Q: Which surface of the target, a DUF4178 domain-containing protein, does this minibinder cover?

The target sequence is: MNPGKVLPGEIVLAERGGWQVVADSETVYVLNLSGTRWDIGWLYGNPCGALVTADENYVVVVGCGVLVADLTCFGEEVAPGETWAQTPAVHLLASPGEHWFFEGVYEGSSPGAVQVVADLGGEHAGVYELVLSTLALVPRWRERW

The starting binder is: REPITVNGKEYLIEYSPDYDEYIIFEIENGRPRLLARVTKEELEELLEAGNLDVAPNSKYLDR

Co-folded model of the target and the binder:
């Protein structure tokens, strides 16, 4: 048995506890130990970082935009032709159409937050705290105010 | 903003006025990687020790 098996060519973006976050090019999957894989959507230009929160309630994936998945909401299969990104369990925010490009995601100042770094030299260059309960991006530092 | 070099590695240090903190980035292949958020006193300790190479999830990240 190989529960939570990463497939050939996939890249592991994050691991914590019984969770893995993997990418197949632009597409993001969350895996658990029992072998379930959740397609939580995609990020243009391939994801560049991910984090499973310390309480294991959330996955945050960054790149051109931010994906947030509520792990406590994962359940049965979605309708044919759909992904979990079309459910309330997954949120896409900080659109690349508004020039949000991120280089990484890191532990936040509290269990309910993570820090994301917007590409330096870009329009939004800086460090932001993403508050998971509200999905608010709160500047910790910005190159341009 | 120009990176600084410590023990052959490049870092970028930025001040966050709203939090009165310094943000330390490691520069790898021209890209910043968040390394730590520290107080002025903590930054001085790290510089005096000659080592900005803190591990992820260190006490400096969990503040």

A: The site lies mostly on the target's beta strands. It includes nonpolar Val117, Leu120 and Val127, aromatic Tyr106 and Trp141, polar Gln115, and charged Glu103, Glu107 and Arg140. All structures and outcomes here are a model's predictions, plausible but untested by experiment.

Q: Each trial is compared with the reference, the best design so far, initially the starting binder. What does Y15V/Y19D do?

A: It scores below the reference. The binder loses aromatic rings from its second strand and a loop. Neither design has a reliable placement on the target, so contacts cannot explain the drop.

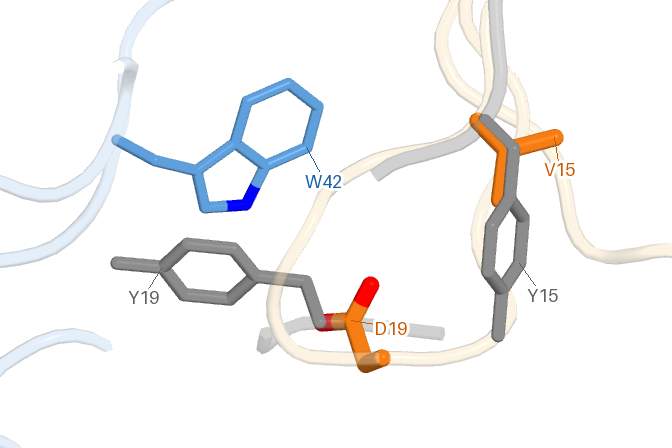
Y15V/Y19D near target Trp42, with the old binder overlaid on the new pose, old side chains in gray, new ones in orange and target residues in blue. Each close-up shows one of several predicted models, with close polar atoms joined by dashes; the discussion ignores those that don't recur across predictions.

Q: What about L12F/E14F?

A: This pair also scores below the reference. It adds two phenylalanines to the binder's second strand, but how the proteins meet remains uncertain.

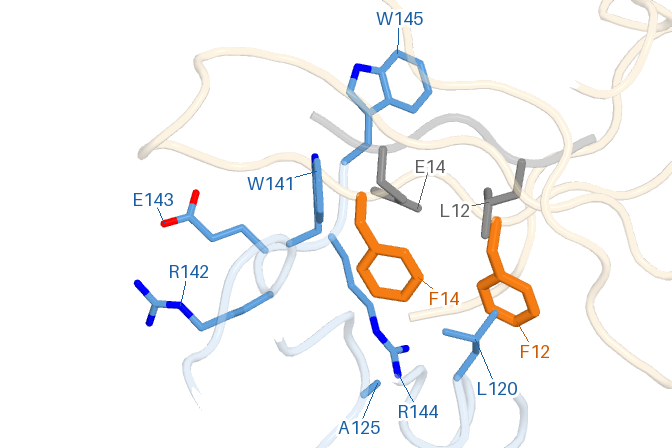
L12F/E14F with nearby target residues, including Leu120, Trp141 and Trp145.

Q: How does R31K/R33V fare?

A: It scores below the reference. The binder's fourth strand keeps one of these positive charges and loses the other, with no dependable contacts to interpret.

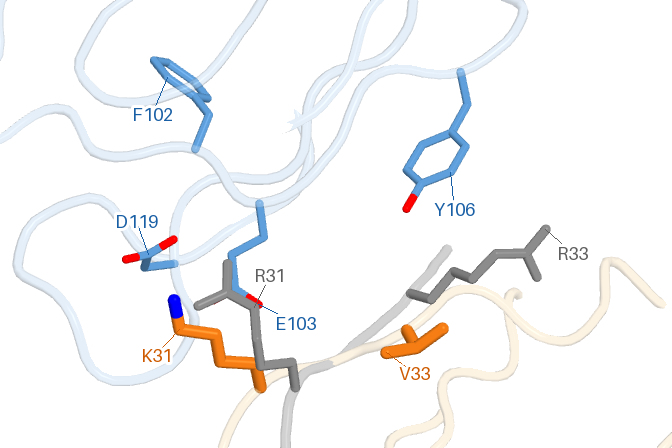
R31K/R33V beside target Phe102, Glu103, Tyr106 and Asp119.

Q: And L61A?

A: That scores below the reference too. A nonpolar loop side chain near the binder's C-terminus shrinks, and the binding arrangement stays unresolved.

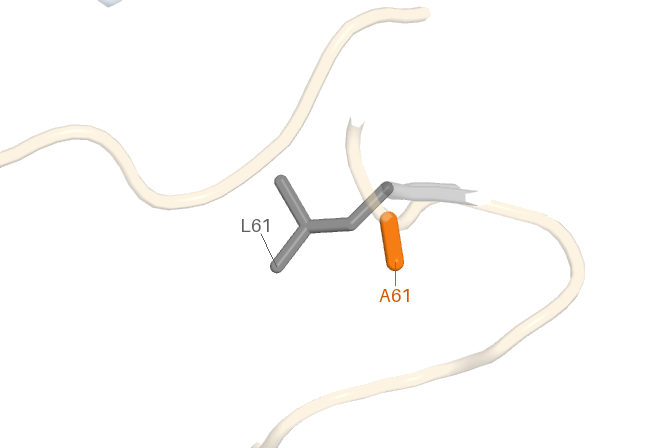
L61A, with the old binder overlaid on the new pose and no target residue close enough to draw.

Q: What happens with P32V/R37F?

A: It scores above the reference, and both fourth-strand substitutions carry forward. The previously unplaced binder now has a defined position: its Val32 rests against target Leu120, and its Phe37 against target Gln115, Val127 and Arg140. Valine generally suits a strand better than proline, while phenylalanine may add packing and remove repulsion from Arg140. This trial cannot separate their contributions.

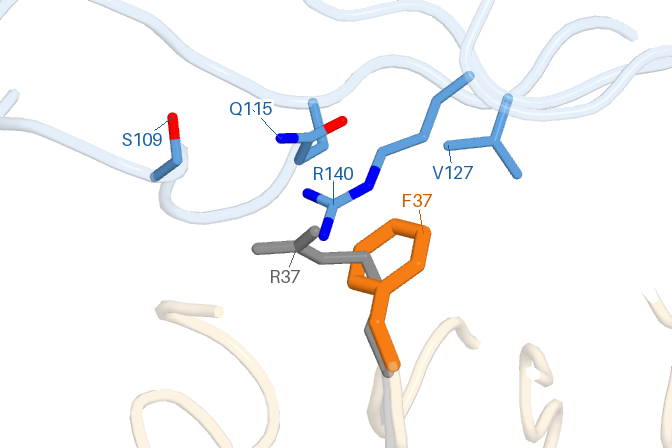
R37F among target Ser109, Gln115, Val127 and Arg140.

Q: What does F37D do there?

A: It scores below the new reference. Aspartate forms a salt bridge with target Arg140 but gives up the ring's packing. Although binder Ile23 and Tyr60 gain contacts with target Val127 and Tyr106 respectively, broad coverage here seems worth more than a charge pair.

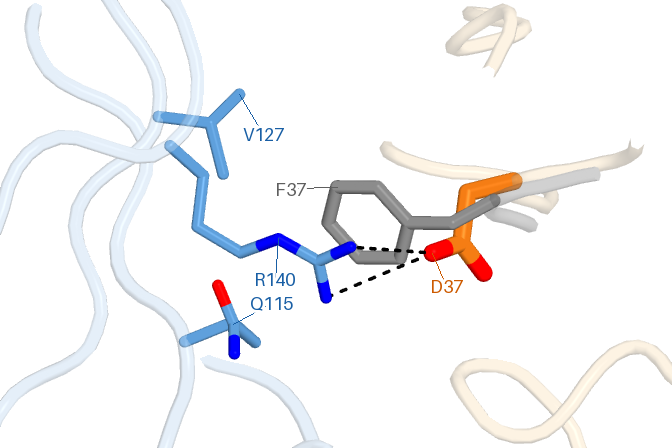
F37D beside target Gln115, Val127 and Arg140.

Q: How about E14M/V32G?

A: The pair scores below the reference. Binder Met14 lies against target Trp141, as the glutamate does. Binder Gly32 trades packing with target Leu120 for a backbone hydrogen bond to target Glu103, and binder Ile23 reaches target Val127. Lost packing and glycine's flexibility may be the cost, though neither substitution is isolated.

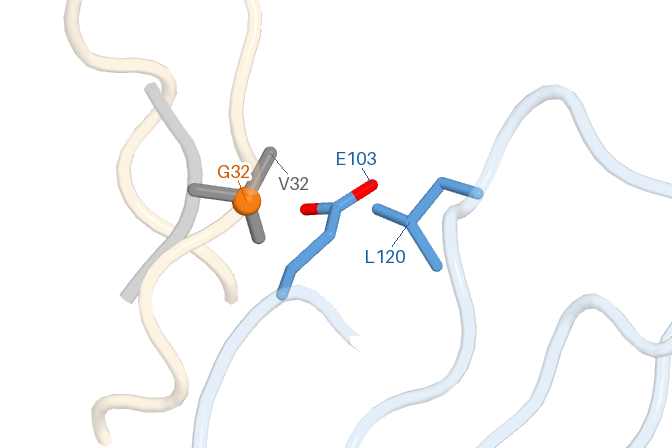
V32G near target Glu103 and Leu120.

Q: What comes of R1M/S16F?

A: It scores far below the reference, and the binder's placement becomes uncertain. In the reference, binder Arg1 sits in a loop without lasting target contact, whereas second-strand Ser16 hydrogen-bonds to the backbone of target Arg140 and touches Trp141. A bulky ring unable to make that bond is the likelier cause.

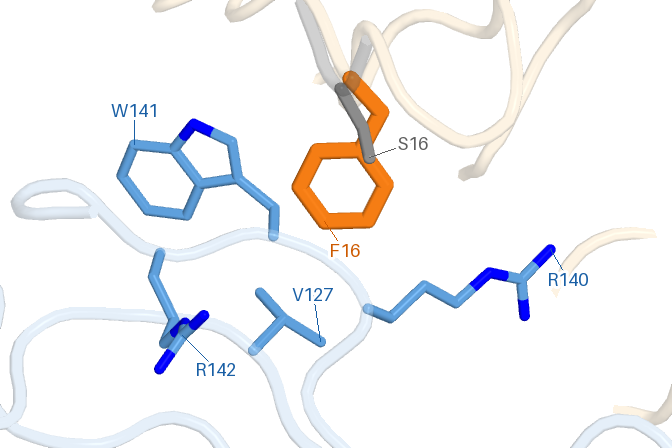
S16F overlaid on the earlier design's pose, with target Val127, Arg140, Trp141 and Arg142.

Q: And R1E/Y19V?

A: It scores about level with the reference, which stays unchanged. Binder position 1 still has no consistent partner. Binder Val19 only grazes target Arg140, where tyrosine packs against it, and binder Phe37 loses contact with target Gln115. These changes appear tolerable together.

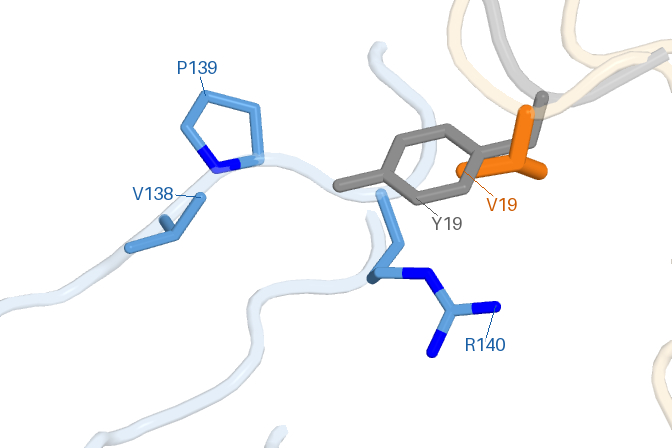
Y19V beside target Val138, Pro139 and Arg140.

Q: How does E14V/S16N compare?

A: It scores above the reference and replaces it. Both binder positions still meet target Trp141, and Asn16 preserves serine's hydrogen bond to the backbone of target Arg140. Binder Arg1 gains a hydrogen bond to the backbone of target Leu120. Valine may suit a strand beside tryptophan better than glutamate does, but such similar contacts leave the cause open.

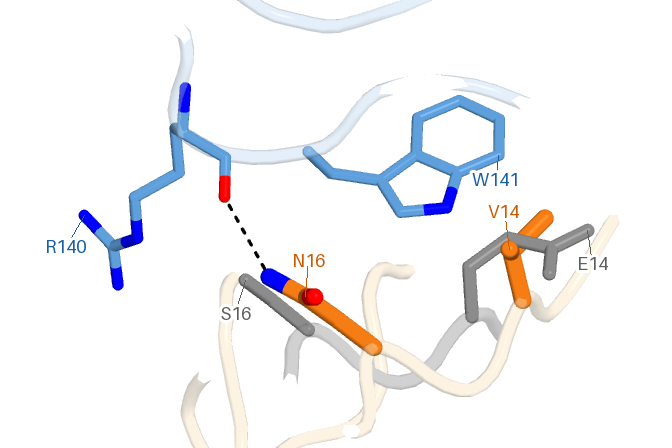
E14V/S16N next to target Arg140 and Trp141.

Q: What about E21D/F25M?

A: This third-strand pair scores far below the reference. Binder Asp21 retains glutamate's salt bridge with target Arg140. However, binder Phe25 spans target Val117, Leu120, Val127 and Trp141, while methionine reaches only Leu120. The hydrogen bond from binder Arg1 also disappears. Uncovering the hydrophobic patch probably matters most, although the shorter acid could contribute.

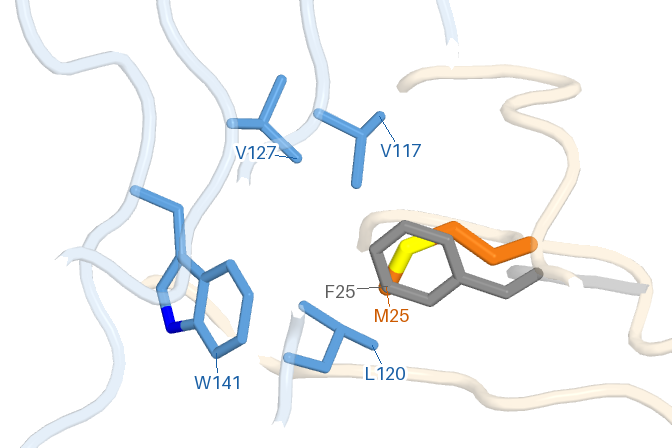
F25M with target Val117, Leu120, Val127 and Trp141.

Q: What is the effect of D62A?

A: It scores above the reference and is kept. In the binder's C-terminal loop, aspartate brushes target Gly108, while alanine brushes both Gly108 and Ser109. Binder Arg1 loses its hydrogen bond. These contacts explain little, though removing an unpaired charge near the interface may help.

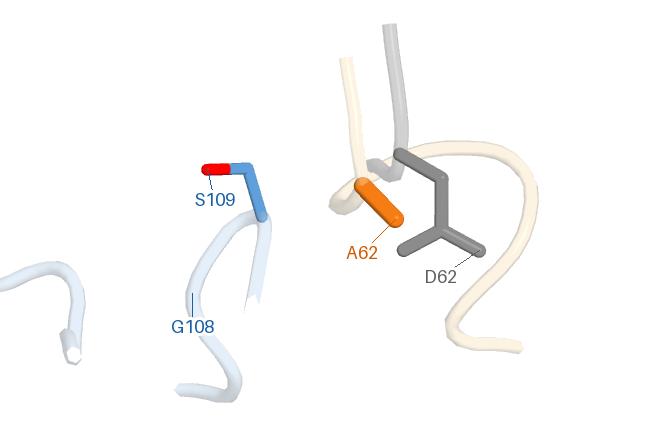
D62A near target Gly108 and Ser109.

Q: And F25N?

A: That scores far below the reference. A small polar amide replaces the ring covering target Val117, Leu120, Val127 and Trp141, and the binder can no longer be placed reliably. As with methionine, the likely problem is poor coverage of that patch, and here the substitution acts alone.

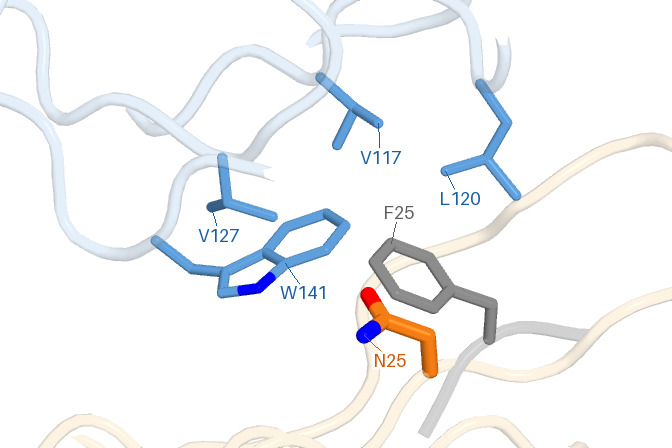
F25N alongside target Val117, Leu120, Val127 and Trp141.

Q: How does V14A/F37R do?

A: It scores far below the reference, with no trustworthy binding arrangement. Alanine shortens the side chain touching target Trp141, and arginine replaces the ring lying against target Gln115, Val127 and Arg140. Lost packing at either position, or repulsion between the arginines, could be responsible.

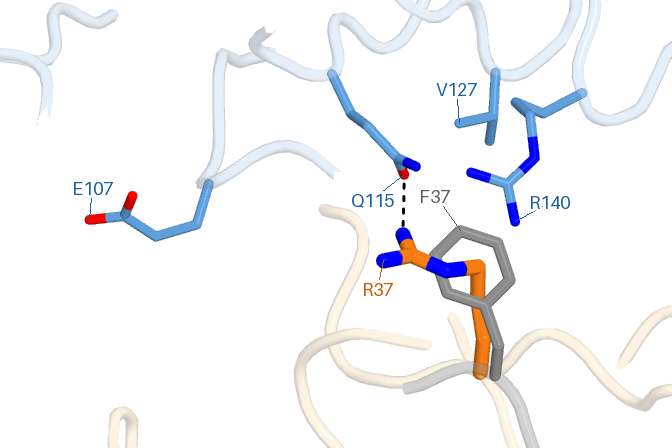
F37R with target Glu107, Gln115, Val127 and Arg140.

Q: What does R63T change?

A: It scores below the reference. The binder's terminal arginine makes a backbone hydrogen bond to target Arg140, whereas threonine rests against target Glu107. The backbone bond from binder Leu61 to target Gln115 is also lost, suggesting that the tail shifts.

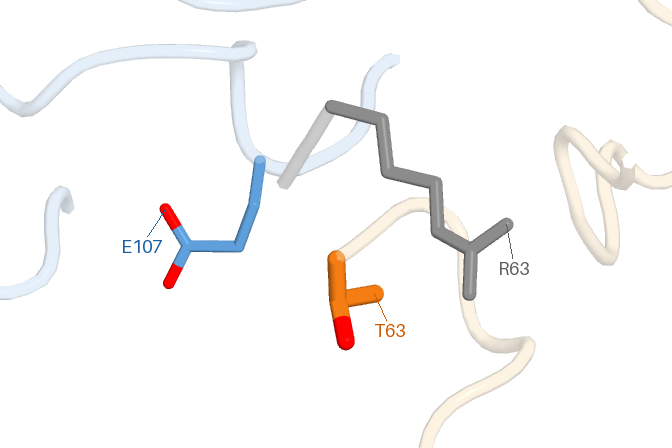
R63T near target Glu107, with the old binder overlaid on the new pose.

Q: How about F37V?

A: Valine scores far below the reference. It only skims target Gln115 and Arg140 and misses Val127, all of which phenylalanine covers. Binder Leu34 picks up contact with Gln115, but binder Leu61 and Arg63 lose their backbone hydrogen bonds to the target. Being nonpolar is apparently insufficient here without the ring's reach.

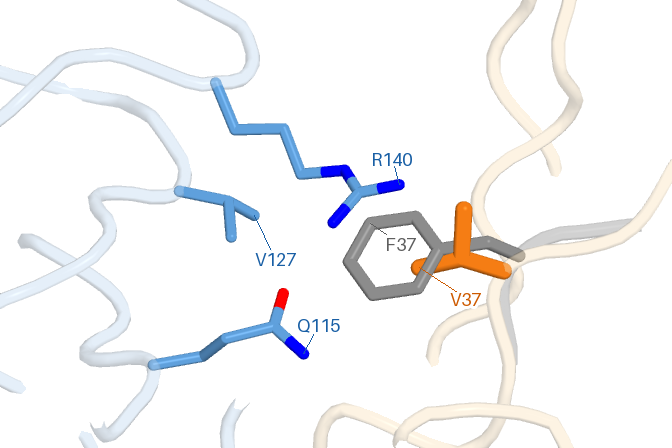
F37V beside target Gln115, Val127 and Arg140.

Q: Which design is best overall?

A: The one carrying E14V/S16N/P32V/R37F/D62A, which scores far above the start and has a confidently predicted interface.

Its sequence is: REPITVNGKEYLIVYNPDYDEYIIFEIENGRVRLLAFVTKEELEELLEAGNLDVAPNSKYLAR

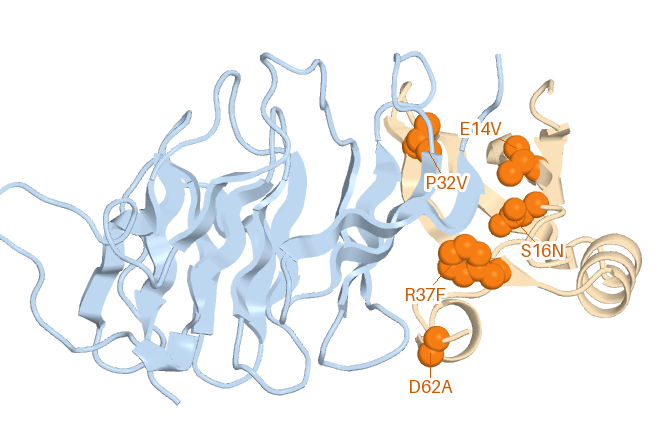
The final complex, with the target in pale blue, the binder in pale orange and side chains that differ from the start as orange spheres.

Q: What does this target want from a binder?

A: The predictions favor large aromatic side chains at binder positions 25 and 37: Phe25 over target Val117, Leu120, Val127 and Trp141, and Phe37 against target Gln115, Val127 and Arg140. Single substitutions support both.

Around them, the evidence comes from paired changes. It favors compact nonpolar binder residues, Val14 and Val32, against target Trp141 and Leu120 respectively, and a small polar residue at binder position 16 that can bond to the backbone of target Arg140. Binder Glu21 pairs with that arginine's charge, though no trial removes the acid. In the binder's tail, the predictions prefer alanine to aspartate at 62, between Leu61 and Arg63 with their backbone hydrogen bonds.

They disfavor replacing either phenylalanine with a smaller or polar side chain, even for a salt bridge, and disturbing the tail's bonds. Less certainly, they also disfavor bulk at binder position 16 and glycine at 32.